Scientist: The target is the sulfur carrier subunit of molybdopterin synthase from Acetobacter. The site is mostly loops, including the C-terminal tail, with some helix and strand. The binder is a nanobody, numbered sequentially along its chain.

Target sequence: MSADVTVLYFAALRERMGRSRDILTLSENTRTVGALLMERRKVDPTLDAALSGPGTLRVAVNRQLSDLSAPVQAGDEVAVFPPMTGG

Starting binder: EVQLVESGGGLVQAGGSLRLFCAASGFSVSGYDMAWLRQAPGKRREWVALITTEGDKFYAKSVKDRFTISRDNAKNTVSLQMNSLKPEDTAIYFCAKEDYGEDTSSLSWGQGTQVTVSS

This is the structural model for those sequences.
Amino acid sequence: MSADVTVLYFAALRERMGRSRDILTLSENTRTVGALLMERRKVDPTLDAALSGPGTLRVAVNRQLSDLSAPVQAGDEVAVFPPMTGG
Amino acid sequence: EVQLVESGGGLVQAGGSLRLFCAASGFSVSGYDMAWLRQAPGKRREWVALITTEGDKFYAKSVKDRFTISRDNAKNTVSLQMNSLKPEDTAIYFCAKEDYGEDTSSLSWGQGTQVTVSS
């Protein structure tokens, strides 16, 4: 039985991805938001390109604004927003 | 011209409430992700709340269950209801609009409104 996380894409990232979400399977290498996204970027060039720009990547776990070090567990919802440069 | 004007700040005692308003012009608040950020003296600007075009709301851990972001499309405003205020909430609060770019996003901000919470 796999442990899944729902990743939601918002704002311009949703448009760049061409989809609003992915279901990702957790592994021992994906215990944080950052690790989860890094592993997916290895096999998803659209996501890799979308997250590669300058700026700070913004994320949330279960509707709580967080950073890439935040832990993830099965059933979590991870929101991802495009990288942001200073304003 | 895009403009964001924050208001509603002031001095309040701990445990009190304030409601901040952000009047937007030059764009429709319904078409963009809108946010509140804050900056306390000597600290980095931090995200407080975000409301997406789809109406999803996100909050910083420190304000969850105490603050509520809302959007009023008819008045073209965004608001932040702040309850159970703590001295740690003392900051300049900025309303922000996400500006979509080709590679990254950036924010347009207003001038901010000061919130001071006394102990």
């Amino acid at each position: 039985m796999s442990a899944d996380v729902t990743v939601l894409y918002f704002a311009a990232l949703r448009e760049r991805m061409g989809r609003s979400r992915d279901i990702l399977t957790l592994s021992e290498n994906t215990r944080t938001v950052g690790a989860l996204l890094m592993e997916r970027r290895k096999v998803d060039p659209t996501l890799d390109a979308a997250l590669s720009g300058p700026g700070t990547l913004r994320v949330a776990v279960n509707r709580q604004l967080s950073d890439l070090s935040a832990p993830v567990q099965a059933g979590d919802e991870v929101a991802v927003f495009p990288p942001m440069t200073g304003g | 011209e895009v403009q964001l004007v924050e208001s509603g700040g002031g001095l309040v005692q701990a445990g009190g409430s304030l409601r901040l308003f952000c009047a937007a012009s030059g764009f429709s608040v319904s078409g963009y992700d809108m946010a509140w950020l804050r900056q306390a003296p000597g600290k980095r600007r931090e995200w407080v709340a975000l409301i997406t075009t789809e109406g999803d709301k996100f909050y910083a851990k420190s304000v969850k269950d105490r603050f509520t972001i809302s959007r009023d499309n008819a008045k073209n405003t965004v608001s932040l209801q702040m309850n159970s205020l703590k001295p740690e909430d003392t900051a300049i609060y900025f309303c922000a609009k996400e500006d979509y770019g080709e590679d990254t996003s950036s924010l347009s901000w207003g001038q901010g409104t000061q919130v001071t919470v006394s102990s």

Would the D56N variant hurt the binder's grip on the target?

Colleague: No, binding should hold steady. Every structure and change in binding I describe is computed, not measured. In CDR2, D56 lies against target F10 and R63, forming a salt bridge with the arginine. Asparagine keeps both neighbours and substitutes a hydrogen bond, so the charge seems dispensable. The parent sequence, meaning the best so far, stays unchanged.

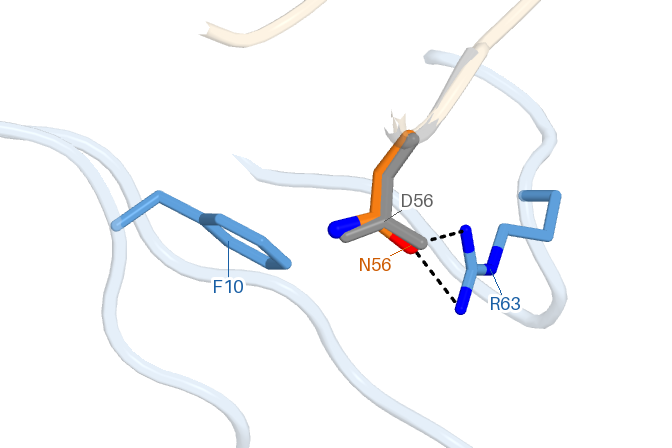
D56N, with the old side chain gray, the new one orange, and target F10 and R63 blue. Throughout, dashed lines are the polar contacts of just the one model drawn; a bond that most other predictions lack is treated as absent in the text.

Scientist: What is your verdict on S105K: a help, a hindrance, or neither?

Colleague: A predicted hindrance, so serine stays. In CDR3, S105 pairs its backbone with those of target P83 and T85. Lysine retains only a bond to T85, while binder E102 loses target R16 and binder T104 loses target P54. The long, charged side chain may displace the loop.

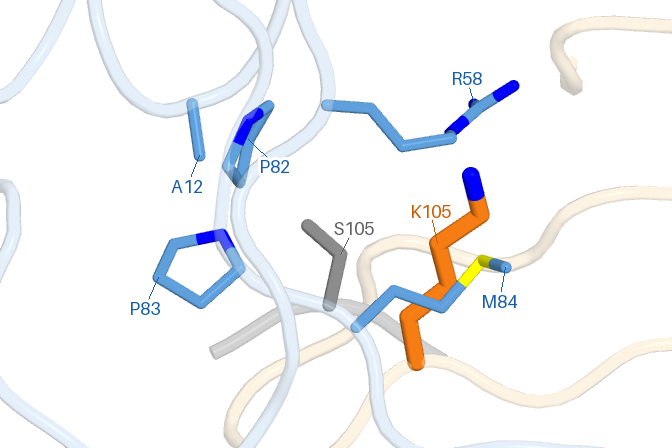
S105K beside target R58, P82, P83 and M84.

Scientist: Is the L107M variant likely to gain or lose affinity?

Colleague: Likely neither; predicted affinity holds, and leucine stays. L107 in CDR3 rests on target M84. Methionine, also hydrophobic, preserves that contact and reaches target R58, while binder W47 trades target M84 for L65.

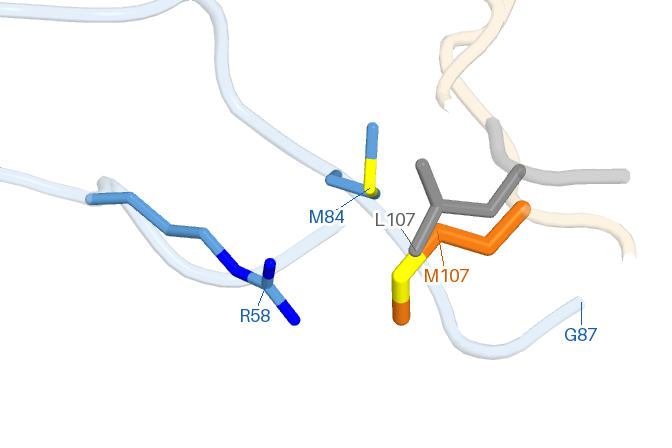
L107M with target R58, M84 and G87.

Scientist: Would T52V be a gain or a loss for binding?

Colleague: A predicted gain, and it enters the parent sequence. T52 in CDR2 touches target F10, whereas valine touches both F10 and F81. Swapping a hydroxyl for a methyl group preserves the branched shape and probably suits these aromatic rings better.

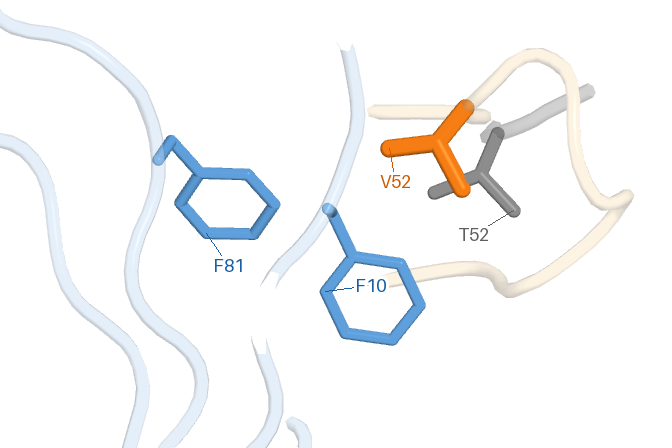
T52V with target F10 and F81.

Scientist: Describe how the F58E variant binds compared with the parent sequence.

Colleague: It is predicted to bind far more weakly, and is dropped. F58 in CDR2 nestles among target F10, A60, R63, L65, A79 and F81. The glutamate variant has no reliable pose, so its contacts are unknown, but burying a charge in this largely hydrophobic patch would plausibly be costly.

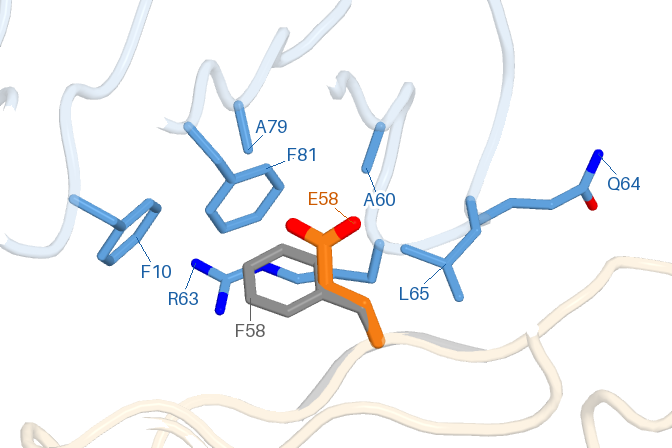
F58E laid onto the parent's pose, among target F10, A60, R63, L65, A79 and F81.

Scientist: Would D103E weaken the binder's hold?

Colleague: No, binding is expected to stay level, so aspartate remains. D103 in CDR3 only grazes target R16, S52 and P83. The variant adds backbone hydrogen bonds from E103 to target R16 and from binder S105 to target T85, without evident benefit.

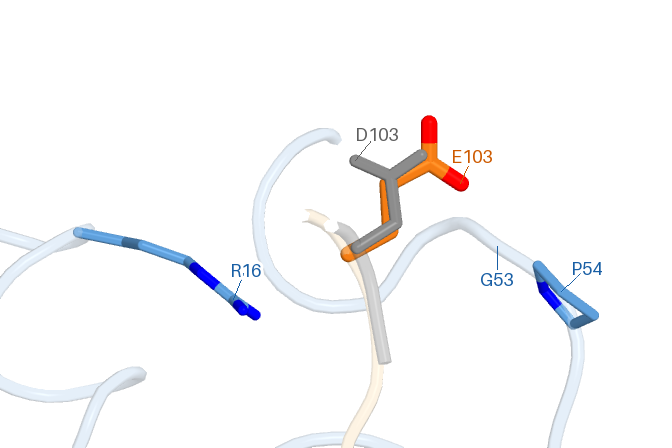
D103E near target R16, G53 and P54.

Scientist: Is K57Q a help, a hindrance, or neither?

Colleague: Neither, really, by prediction, and lysine stays. Both residues merely brush target R63 from CDR2, so there seems little to gain or lose in this exchange.

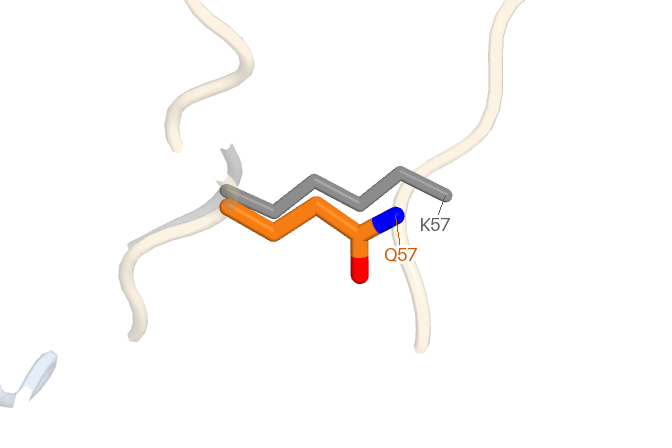
K57Q, with no target residue close enough to draw.

Scientist: Assess whether the E98D variant is likely to gain or lose affinity.

Colleague: It is predicted to lose affinity, so glutamate stays. E98 in CDR3 forms a salt bridge with target R58 and leans on M84. Aspartate, one carbon shorter, keeps the bridge but misses M84, and binder T104 slips off target P54 and T85. Charge alone appears insufficient without the reach.

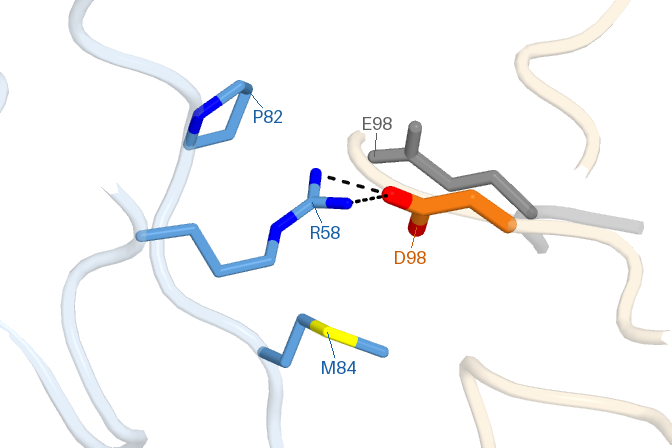
E98D with target R58, P82 and M84.

Scientist: Would F58R be a gain or a loss?

Colleague: A large predicted loss, so phenylalanine stays. The ring's contacts around target F10, L65 and F81 give way to no dependable pose. Since either charge fares badly, the likely problem is losing a hydrophobic ring that fits this patch.

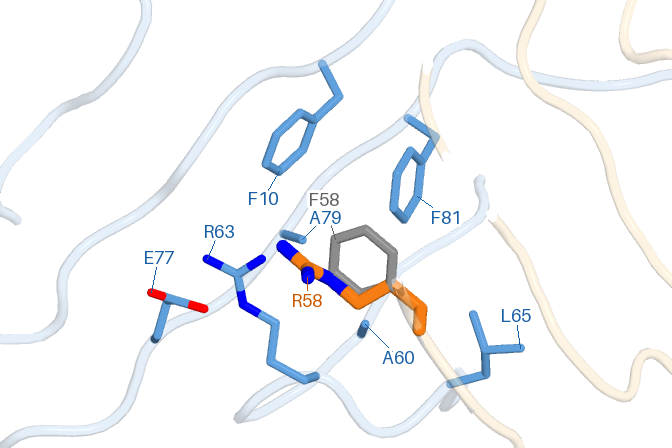
F58R laid onto the parent's pose, among target F10, R63, L65, E77 and F81.

Scientist: How does the S105A variant bind compared with the parent sequence?

Colleague: About equally, as modelled, so it is not carried forward. Alanine keeps serine's backbone bonds to target P83 and T85 and touches M84, while binder Y100 picks up target P82. The hydroxyl looks unnecessary when the replacement is small.

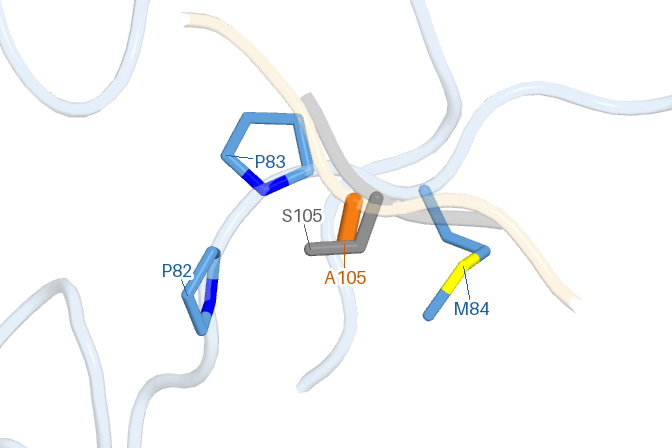
S105A beside target P82, P83 and M84.

Scientist: Would the K57W variant hurt the binder's grip?

Colleague: Yes, it is expected to weaken binding, and lysine remains. Where K57 hardly meets target R63, W57 makes a backbone hydrogen bond to it, and binder D103 gains one to target R16. These contacts don't explain the loss.

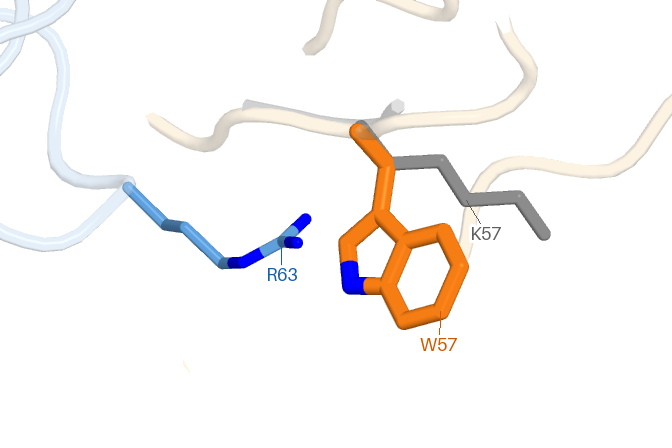
K57W beside target R63.

Scientist: Your verdict on D56Y: help, hindrance, or neither?

Colleague: A predicted help, and it joins T52V in the parent sequence. Tyrosine gives up the salt bridge but still lies against target F10 and R63, and extends to L8. Binder S105 gains a bond to target T85, while binder T104 leaves target P54. As with asparagine, the charge seems unneeded, and the broad ring probably adds useful packing.

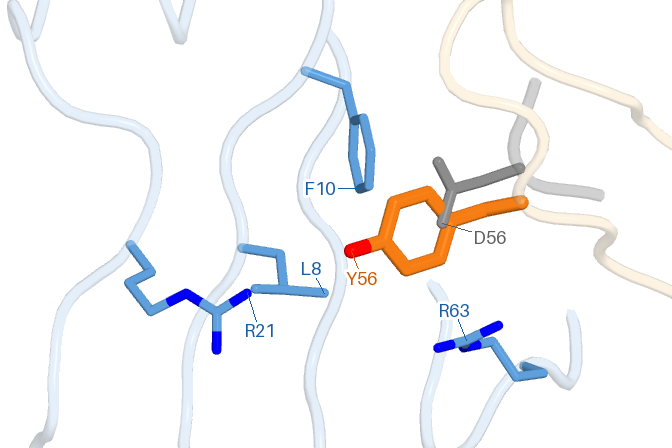
D56Y with target L8, F10, R21 and R63.

Scientist: Is D103M likely to gain or lose affinity?

Colleague: Likely neither; computed affinity holds, and aspartate stays. In the current parent, D103 has a backbone hydrogen bond to target R16. Methionine loses it and only skims that arginine and its surroundings, suggesting this position contributes little.

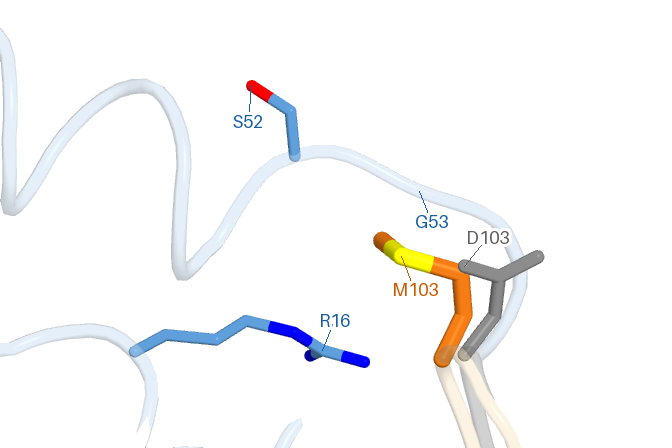
D103M near target R16, S52 and G53.

Scientist: Would S105I be a gain or a loss for binding?

Colleague: A predicted loss, so serine is retained. Isoleucine preserves the backbone bonds to target P83 and T85 but contacts P82 instead of M84. That alone hardly explains it, though with lysine worse and alanine tolerated, limited room is a reasonable inference.

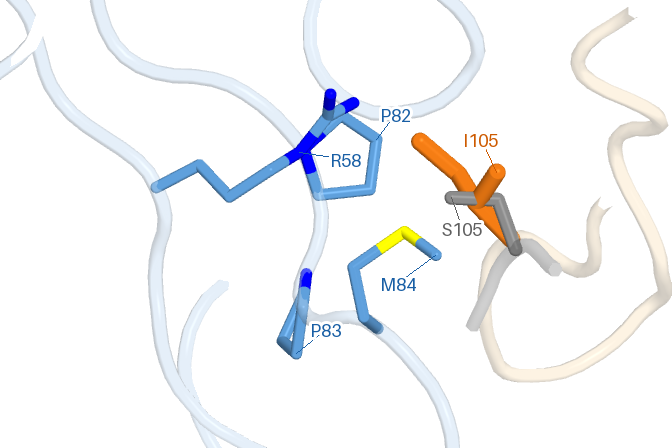
S105I with target R58, P82, P83 and M84.

Scientist: Describe how the D33L variant binds relative to the parent sequence.

Colleague: It is predicted to bind more tightly, and the edit is kept. D33 in CDR1 scarcely reaches target A11, whereas leucine settles against A11 and F81. Binder L50 and V52 also pick up target L65 and F81, respectively. Binder E98 exchanges its salt bridge with target R58 for a bond to the backbone of target A12, and binder T104 leaves target P83 and T85. Better hydrophobic coverage probably outweighs those losses.

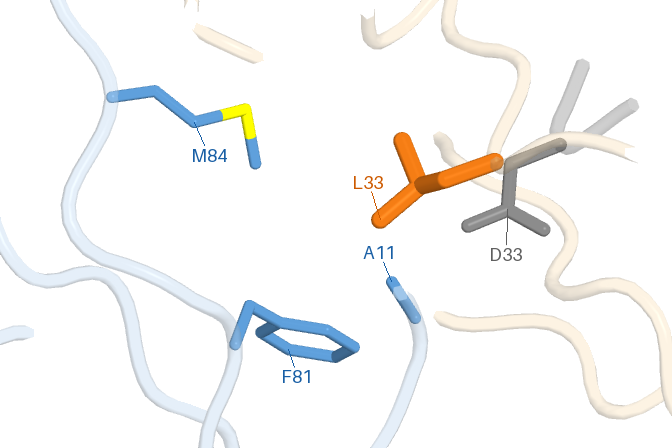
D33L with target A11, F81 and M84.

Scientist: Would L107N loosen the binder's hold?

Colleague: Yes, predicted binding falls sharply, so leucine stays. Here L107 rests on target M84 and pairs its backbone with that of T85. Asparagine makes no lasting contact, binder E98 loses target M84, and binder E102 and T104 lose their bonds to target R16. Given that methionine is tolerated, a hydrophobic side chain here may anchor CDR3.

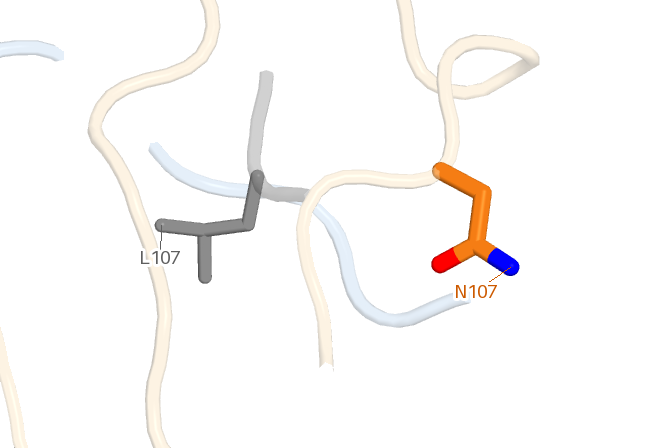
L107N, with the old binder laid onto the new pose and no target residue close enough to draw.

Scientist: Which design comes out best overall?

Colleague: The one carrying D33L, T52V and D56Y. It is predicted to bind far better than the start, with a confidently modelled interface.

Its sequence: EVQLVESGGGLVQAGGSLRLFCAASGFSVSGYLMAWLRQAPGKRREWVALIVTEGYKFYAKSVKDRFTISRDNAKNTVSLQMNSLKPEDTAIYFCAKEDYGEDTSSLSWGQGTQVTVSS

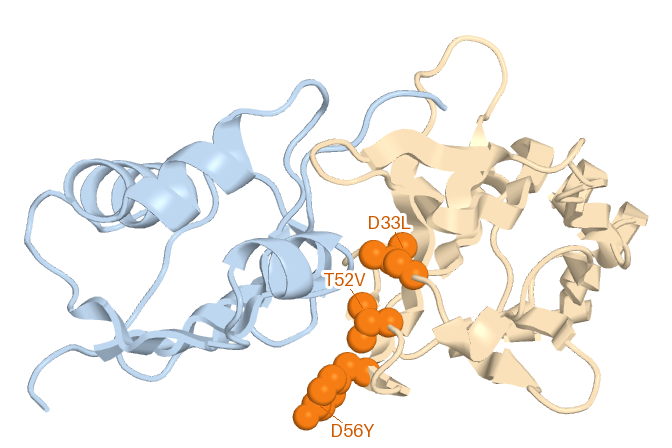
The whole complex, with the target pale blue, the binder pale orange, and D33L, T52V and D56Y as orange spheres.

Scientist: What does this target want from a binder?

Colleague: The predictions favor hydrophobic cover over target F10, L65 and F81. Binder F58 is central, supported by leucine at 33, valine at 52 and tyrosine at 56. Along the target's tail, they favor backbone pairing with T85 and packing against M84, with a small residue at binder position 105, leucine or methionine at 107, and glutamate's length at 98.

They disfavor a charge at binder position 58, asparagine at 107, bulk at 105, aspartate at 98 and tryptophan at 57. Position 103 tolerates both replacements tried, and an extra hydrogen bond alone is no assurance of better predicted binding.